What stands out on this target surface? A tyrosine does: it sits in a loop, and several side chains from both binder helices meet around it. The target is the Stage 0 sporulation protein A homolog from Orenia metallireducens, possibly only one domain of it. Spo0A proteins are best known as master regulators of spore formation in bacteria.

Target: MIEITNNNVLFVDDEELILAKIERKLNKEDFTMFFANSGREALRILKENEIAVIVIDLSMPKVNGIKLLKMINHDYPDLVKIIFSSYSDSQTMISALYSGDVYHYISKGIVNRDEGYKIEFIPVIKRAIERYNLIKENSRLKKGVIKAGLSLEG

Starting binder: SIEEQIEKVKMELDRVNSIAFQKIKSVLEDKKEQIAAGVDPGEAAAEADKKIKKLTKVHKKITKKLFKKLAKLEKKLQ

Computed backbone of the complex, before any changes:
């Protein structure tokens, strides 16, 4: 069983009403929520906080979501990335998959159904948090072996 | 109703996108496994790109039809 030591989740969407709905629907969950309405704000939050999971809307008109994802993949390789997008641009979704290690995709159509947050949104985020903490635990164990004078490379 | 038909098409577009995501991600995971098993990375990449190109073509064809249907239904509401 992996101990959850980081449950920080960043939601990035330029639509304030969507961010407010996410906060309202998820406020009872046992994870800490951060919100950004721009790529610049998202990057500031990532720099100032250890974030385990990022949920990104790739259709933000003022933000090149693919460029943001590439920067995040380069600077935060362990960060678990979830796309949160509408039906409108499947080519952007495919480009994002080619750009990096995207963990999962969630359709915004899910949020328009009564059970969509409970059945899909929340469980995907929880699995992503577990994945992040597993990645970090494996990295910590590798560092412990190296400090003990053992090299994995030989 | 027209509104219900519109919502049904939107949900089908979301489902089709989710399926495409899963299939493409599976191809990329298979590529990683092949490289770990000793397959030449260039060959694994070329094979994955070929499969993804086919999946993208099919997905674009399906979504084009659904988008046309959605546009017609939305025009009826006006």
């Amino acid at each position: 069983m992996i101990e959850i030591t980081n449950n920080n989740v960043l939601f990035v969407d330029d639509e304030e009403l969507i961010l407010a709905k996410i906060e309202r629907k998820l406020n009872k969950e046992d994870f800490t929520m951060f919100f950004a309405n721009s790529g610049r704000e998202a990057l500031r939050i990532l720099k100032e906080n250890e974030i385990a999971v990022i949920v990104i809307d790739l259709s933000m008109p003022k933000v090149n979501g693919i460029k943001l994802l590439k920067m995040i993949n380069h600077d935060y390789p362990d960060l678990v990335k979830i796309i949160f997008s509408s039906y409108s641009d499947s080519q952007t979704m495919i480009s994002a998959l080619y750009s990096g290690d995207v963990y999962h995709y969630i359709s915004k159509g899910i949020v328009n159904r009564d059970e969509g947050y409970k059945i899909e949104f929340i469980p995907v985020i929880k699995r992503a948090i577990e994945r992040y903490n597993l990645i970090k635990e494996n990295s910590r164990l590798k560092k412990g072996v190296i400090k003990a004078g053992l090299s994995l490379e030989g | 109703s027209i509104e219900e038909q519109i919502e049904k098409v939107k949900m089908e577009l979301d489902r089709v996108n989710s399926i495409a995501f899963q299939k493409i991600k599976s191809v990329l995971e298979d590529k990683k496994e092949q490289i770990a098993a000793g397959v030449d990375p260039g060959e694994a990449a070329a094979e994955a790109d070929k499969k993804i190109k086919k999946l993208t073509k099919v997905h674009k064809k399906i979504t084009k039809k659904l988008f046309k249907k959605l546009a017609k239904l939305e025009k009826k509401l006006q």

That tyrosine is the target's Y87. In the starting binder, K10 and L13 of helix 1 and L70 of helix 2 rest against it, while N17 hydrogen-bonds to its backbone. Further along helix 1, F21 lies among the target's M93, L97, V102, H104 and Y105. On helix 2, D49 and I52 meet the target's Y98.

How far can the answers below be trusted? Structures and binding effects alike are a prediction model's reasonable guesses; nothing here was measured. Each design is compared with the reference, the best design so far, and replaces it only if predicted to bind better.

## Design 1: S18N

S18 sits on helix 1 of the binder, where it only grazes the target's Y105. The substitution gives it a larger polar side chain. I'm tempted to drop S18N from the panel. Would that mean missing a better binder?

Result: No, predicted binding is about the same, and the starting binder remains the reference. N18 makes the same glancing contact with Y105. One polar group replaces another at the edge of the site, which probably explains why so little changes.

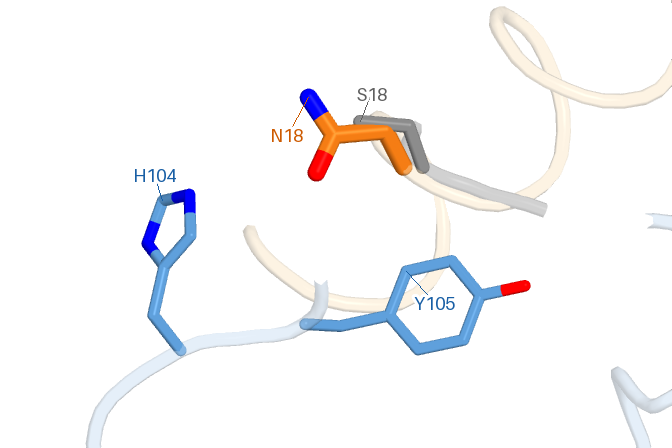
S18N, with the old side chain in gray, the new one in orange, and the target's H104 and Y105 in blue. These views use one predicted model apiece and draw its polar contacts as dashes; the text counts only contacts that most of the models share.

## Design 2: M11E, N17A, I52V

Three binder positions change together. On helix 1, M11 lies against the target's R113, and N17 hydrogen-bonds to the backbone of Y87 while touching Y105. On helix 2, I52 covers Y98. Which direction does binding move with M11E, N17A and I52V?

Result: Upward, by prediction, and this triple substitution becomes the reference. E11 now forms a salt bridge with R113, A17 keeps its contact with Y105 but gives up the hydrogen bond, and V52 still covers Y98. The new pairing of opposite charges may help, but the three changes can't be separated here.

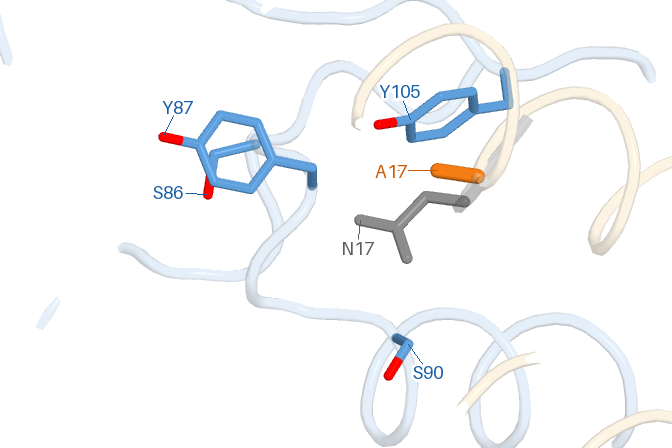
N17A, with the target's S86, Y87, S90 and Y105.

## Design 3: E11R, A20N, F21Y

All three binder residues are on helix 1. E11 pairs with the target's R113, A20 lightly brushes M93, and F21 fills the space between M93, L97, V102, H104 and Y105. Is the binding of the binder to the target lower or higher after E11R, A20N and F21Y?

Result: Much lower, the model predicts, so the reference stands. The new side chains get no reliable placement, leaving no contacts to interpret. R11 would bring positive charge towards the positive R113, a plausible contributor, though the design doesn't show which substitution does the harm.

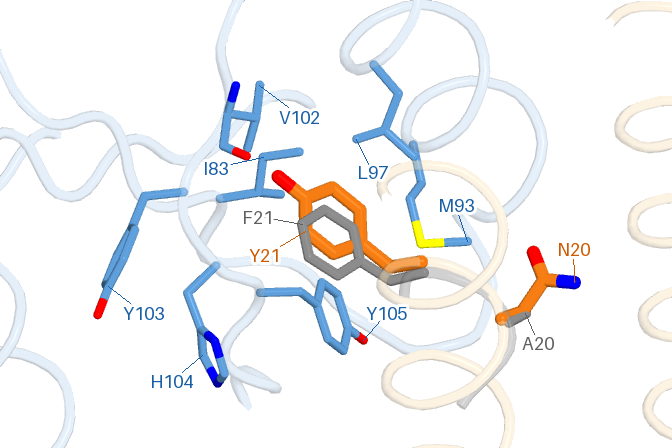
F21Y and A20N laid onto the earlier design's pose, with the target's I83, M93, L97, V102, Y103, H104 and Y105.

## Design 4: S18V

Position 18 of the binder returns, this time with a nonpolar replacement. In the reference, S18 still makes only slight contact with the target's Y105. What's the likely effect of S18V?

Result: Likely a gain in binding, and S18V joins the reference. V18 now sits firmly against Y105. Nearby, K25 gains a hydrogen bond to the backbone of V102 but loses its contact with L97. A nonpolar side chain probably suits the tyrosine ring better than serine or asparagine does.

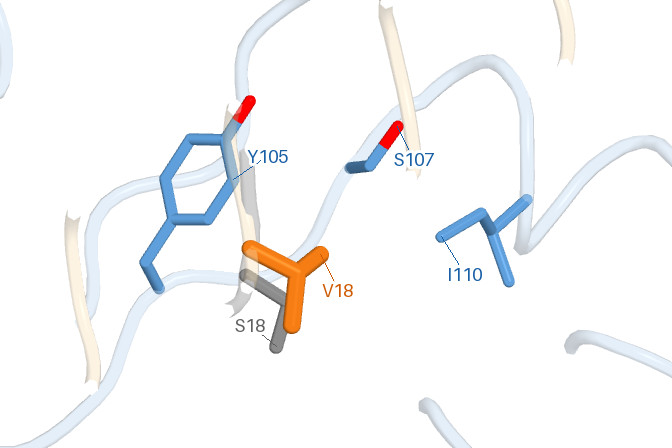
S18V, with the target's Y105, S107 and I110.

## Design 5: A17Y, L28A, A48V

A17, on helix 1 of the binder, touches the target's Y105. L28, on the same helix, covers L97 and Y98, and A48 on helix 2 just reaches Y98. I'm tempted to drop A17Y, L28A and A48V from the panel. Would that mean missing a better binder?

Result: No, drop them; predicted binding declines, and the reference is unchanged. Y17 reaches Y87, M93 and Y105 and hydrogen-bonds to the backbone of S88, while V48 makes fuller contact with Y98. But A28 no longer touches L97, and E11 loses both its contact and its salt bridge with R113. Those losses may outweigh the gains, with no single substitution to blame.

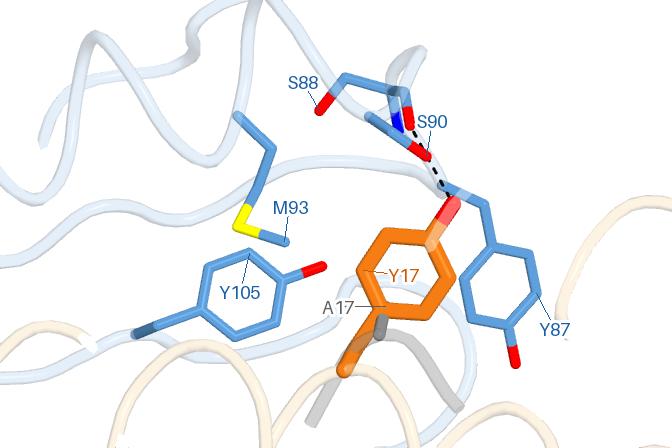
A17Y, with the target's Y87, S88, S90, M93 and Y105.

## Design 6: L13M, A17M, A20R

These three binder residues also line helix 1. L13 rests on the target's Y87, A17 touches Y105, and A20 has no steady contact. Which direction does binding move with L13M, A17M and A20R?

Result: Sharply downward in the prediction, so the reference holds. No dependable arrangement emerges for the new side chains. All three are long and flexible, and crowding along the helix is one possible reason, but the substitutions can't be judged separately.

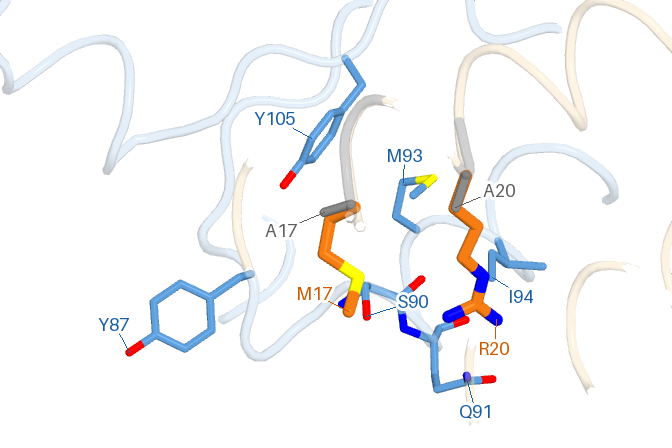
A17M and A20R laid onto the earlier design's pose, with the target's Y87, S90, Q91, M93, I94 and Y105.

## Design 7: D14M

D14 is a busy residue on helix 1 of the binder. It hydrogen-bonds to the target's S107, touches G109 and I110, and forms a salt bridge with R113. Is the binding of the binder to the target lower or higher after D14M?

Result: Far lower, according to the model, and D14 stays in the reference. The position of M14 can't be predicted with confidence, so there are no new contacts to describe. Methionine has no charge to offer R113, which probably accounts for part of the loss.

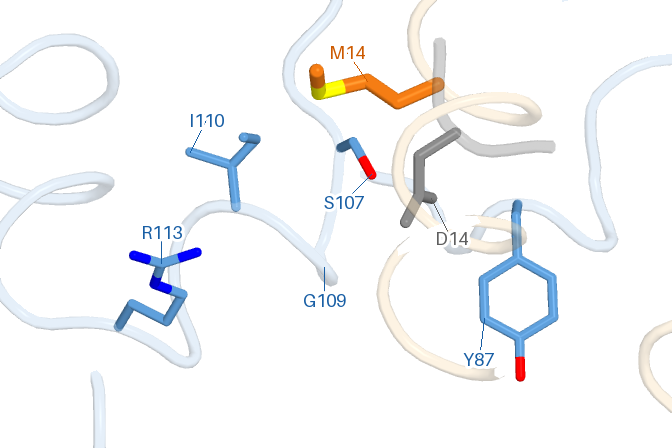
D14M, with the target's Y87, S107, G109, I110 and R113.

## Design 8: D14S

The same aspartate is now replaced by a small polar residue. As before, the binder's D14 engages the target's S107, G109, I110 and R113. What's the likely effect of D14S?

Result: Likely a large loss in binding, so the reference keeps D14. S14 retains the hydrogen bond to S107 but loses the contacts with G109 and I110 and the salt bridge with R113. On helix 2, V52 shifts from Y98 to I94, and H59 loses its hydrogen bond to S90. Like methionine, serine lacks the negative charge, which suggests that the charge matters here.

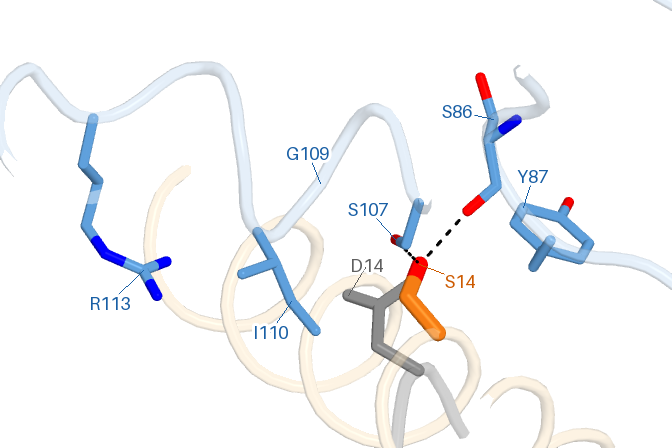
D14S, with the target's S86, Y87, S107, G109, I110 and R113.

## Design 9: A20L

A20 sits on helix 1 of the binder with no steady contact to the target. The substitution extends it into a larger nonpolar side chain. I'm tempted to drop A20L from the panel. Would that mean missing a better binder?

Result: Yes, keep it; it is predicted to bind better and becomes the reference. L20 now covers M93. Around it, A17 gains Y87, F21 gains Y103 and K25 regains L97, while D14 loses I110 and H59 loses S90. The likely reason is added nonpolar contact with the methionine.

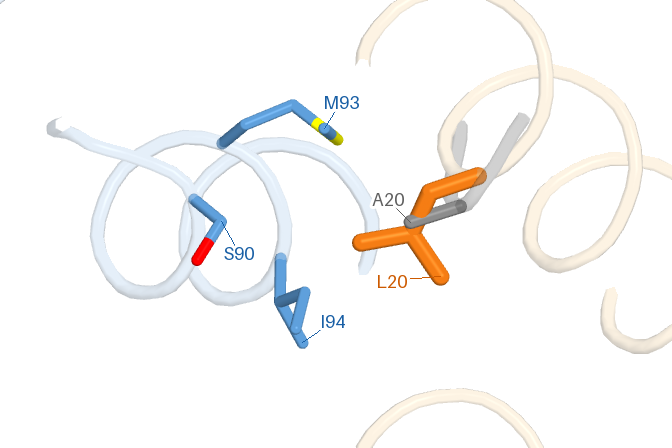
A20L, with the target's S90, M93 and I94.

## Design 10: E7D

E7, near the start of helix 1 in the binder, forms a salt bridge with the target's R113. The substitution keeps the negative charge but shortens the side chain. Which direction does binding move with E7D?

Result: Nowhere; the prediction stays flat, and E7 remains in the reference. D7 makes no steady contact with the target, probably because it is too short. R113 still has other acidic binder residues nearby, which may be why the loss costs so little.

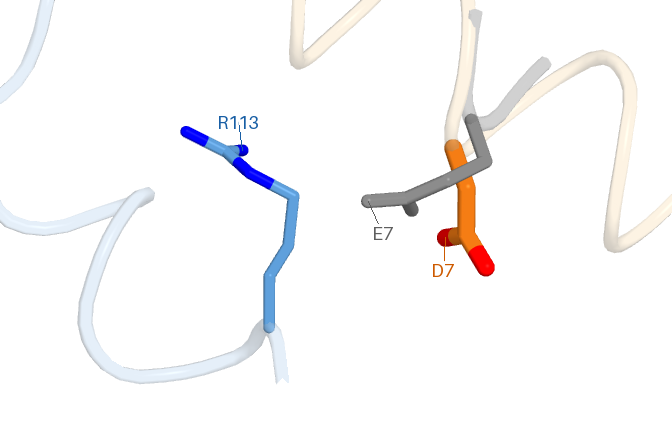
E7D, with the target's R113.

## Design 11: A17N

In the reference, A17 on helix 1 of the binder touches the target's Y87 and Y105. This substitution restores the asparagine of the starting binder. Is the binding of the binder to the target lower or higher after A17N?

Result: Lower, by prediction, so A17 stays. N17 keeps both contacts and adds hydrogen bonds to Y105 and to the backbone of Y87. Since the contacts grow while the prediction falls, they don't explain the result; the cost of burying a polar group is one possibility.

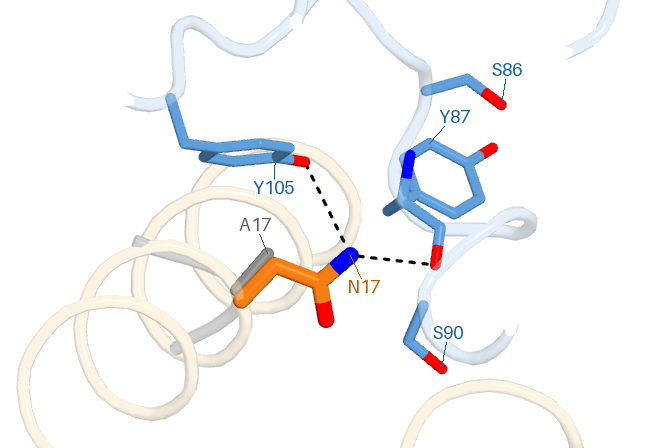
A17N, with the target's S86, Y87, S90 and Y105.

## Design 12: T56K

T56 is on helix 2 of the binder, barely reaching the target's Q91 and I94. Lysine is longer and positively charged. What's the likely effect of T56K?

Result: Likely no real change, and the reference keeps T56. K56 makes fuller contact with I94 but no longer touches Q91. The extra reach apparently adds little at this lightly used position.

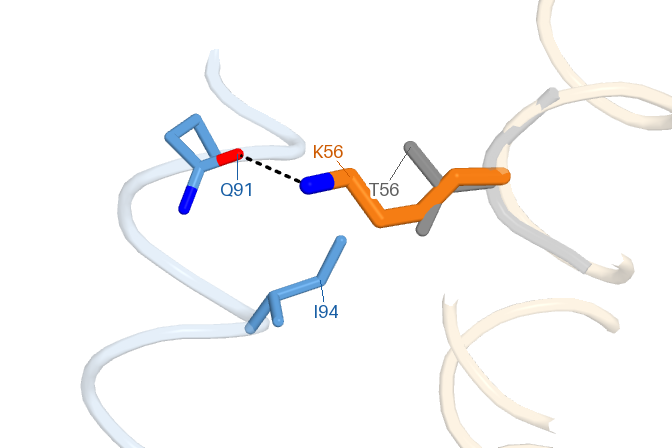
T56K, with the target's Q91 and I94.

## Design 13: L13V

L13, on helix 1 of the binder, rests against the target's Y87. Valine is also nonpolar, but smaller. I'm tempted to drop L13V from the panel. Would that mean missing a better binder?

Result: No, drop it; binding is predicted to fall steeply, and L13 stays in the reference. V13 still touches Y87, but the neighboring A17 no longer does. The smaller side chain may fill the space less well, though the contacts alone hardly account for so large a drop.

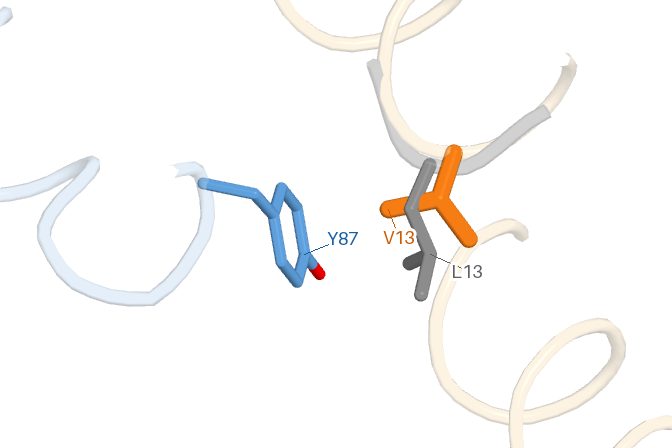
L13V, with the target's Y87.

## Design 14: L13M

Here the binder's L13, still resting on the target's Y87, gives way to a longer, more flexible nonpolar residue, now with no other change. Which direction does binding move with L13M?

Result: Downward, the model predicts, though less steeply than with valine; the reference is unchanged. M13 keeps the contact with Y87, and D14 gains one with I110. The contacts don't explain the decline, but leucine's shape seems to suit this spot better.

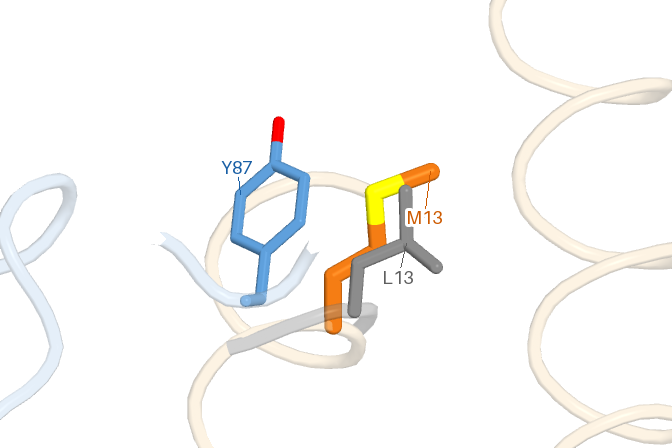
L13M, with the target's Y87.

## Design 15: K10R

K10 lies on helix 1 of the binder, lightly touching the target's Y87. Arginine keeps the positive charge. Is the binding of the binder to the target lower or higher after K10R?

Result: Neither; the prediction is essentially the same, and K10 stays in the reference. R10 makes the same light contact with Y87. With charge and contact both preserved, a flat result is unsurprising.

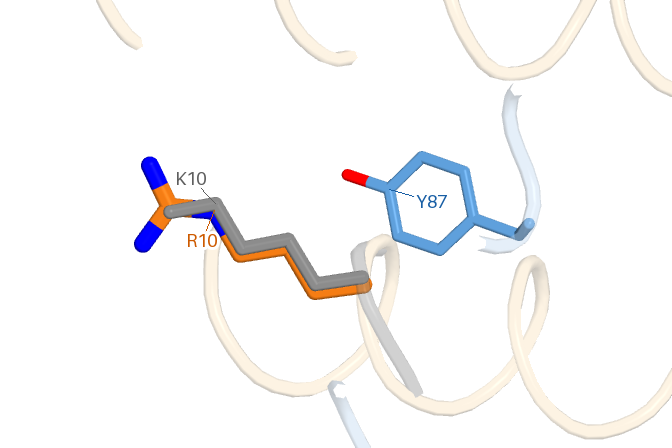
K10R, with the target's Y87.

## Design 16: I24V

I24, on helix 1 of the binder, touches the target's I94 and L97. Valine is slightly smaller and equally nonpolar. What's the likely effect of I24V?

Result: Likely a gain in binding, and I24V enters the reference. V24 keeps L97 but loses I94. Fewer contacts with a better prediction leave the cause open; a slightly easier fit is only a guess.

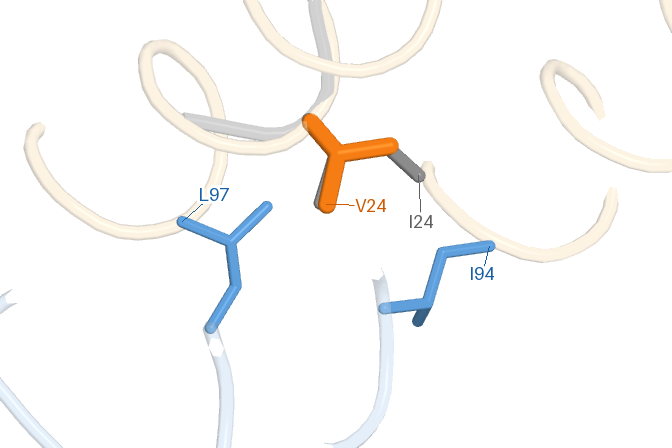
I24V, with the target's I94 and L97.

## The final binder

Which design comes out best overall? It is the last reference, carrying M11E, N17A, S18V, A20L, I24V and I52V, and it is predicted to bind far better than the starting binder.

Final binder: SIEEQIEKVKEELDRVAVILFQKVKSVLEDKKEQIAAGVDPGEAAAEADKKVKKLTKVHKKITKKLFKKLAKLEKKLQ

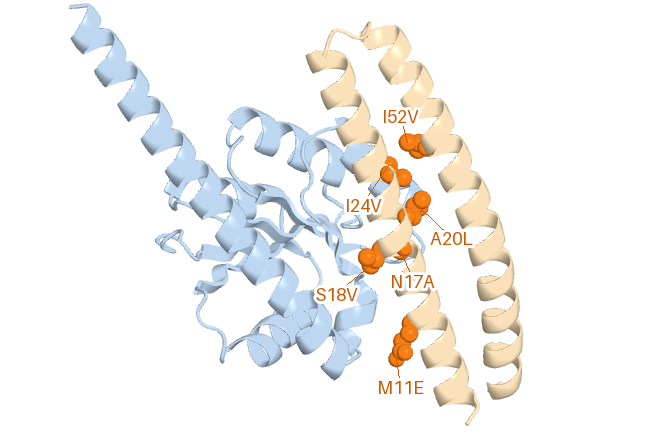
The whole final complex, with the target in pale blue, the binder in pale orange, and side chains that differ from the start as orange spheres.

## What does this target want from a binder?

The predictions favor a mostly nonpolar helix 1 with well-placed negative charge. Position 13 calls for leucine against Y87; valine and methionine both lose ground. Position 14 calls for aspartate, near S107 and R113, since neither methionine nor serine replaces it. Position 17 favors small, nonpolar alanine over asparagine, even though asparagine forms more hydrogen bonds.

Where does more nonpolar surface help? Valine at 18 against Y105 and leucine at 20 against M93 are both favored. At 24, valine beats isoleucine beside L97, for reasons the contacts leave unclear. F21 touches more of the target than any other binder residue, so it seems wise to keep, though its only replacement was tested alongside other changes.

What remains uncertain? Glutamate at 11 suits the positive R113, and valine at 52 covers Y98, but both arrived together with N17A, so their own effects are unknown. Positions 7, 10 and 56 tolerate the changes tried and offer little to gain.

What should be avoided? The predictions speak against removing the negative charge at 14, resizing or reshaping the leucine at 13, and choosing a substitution at 17 just because it adds hydrogen bonds.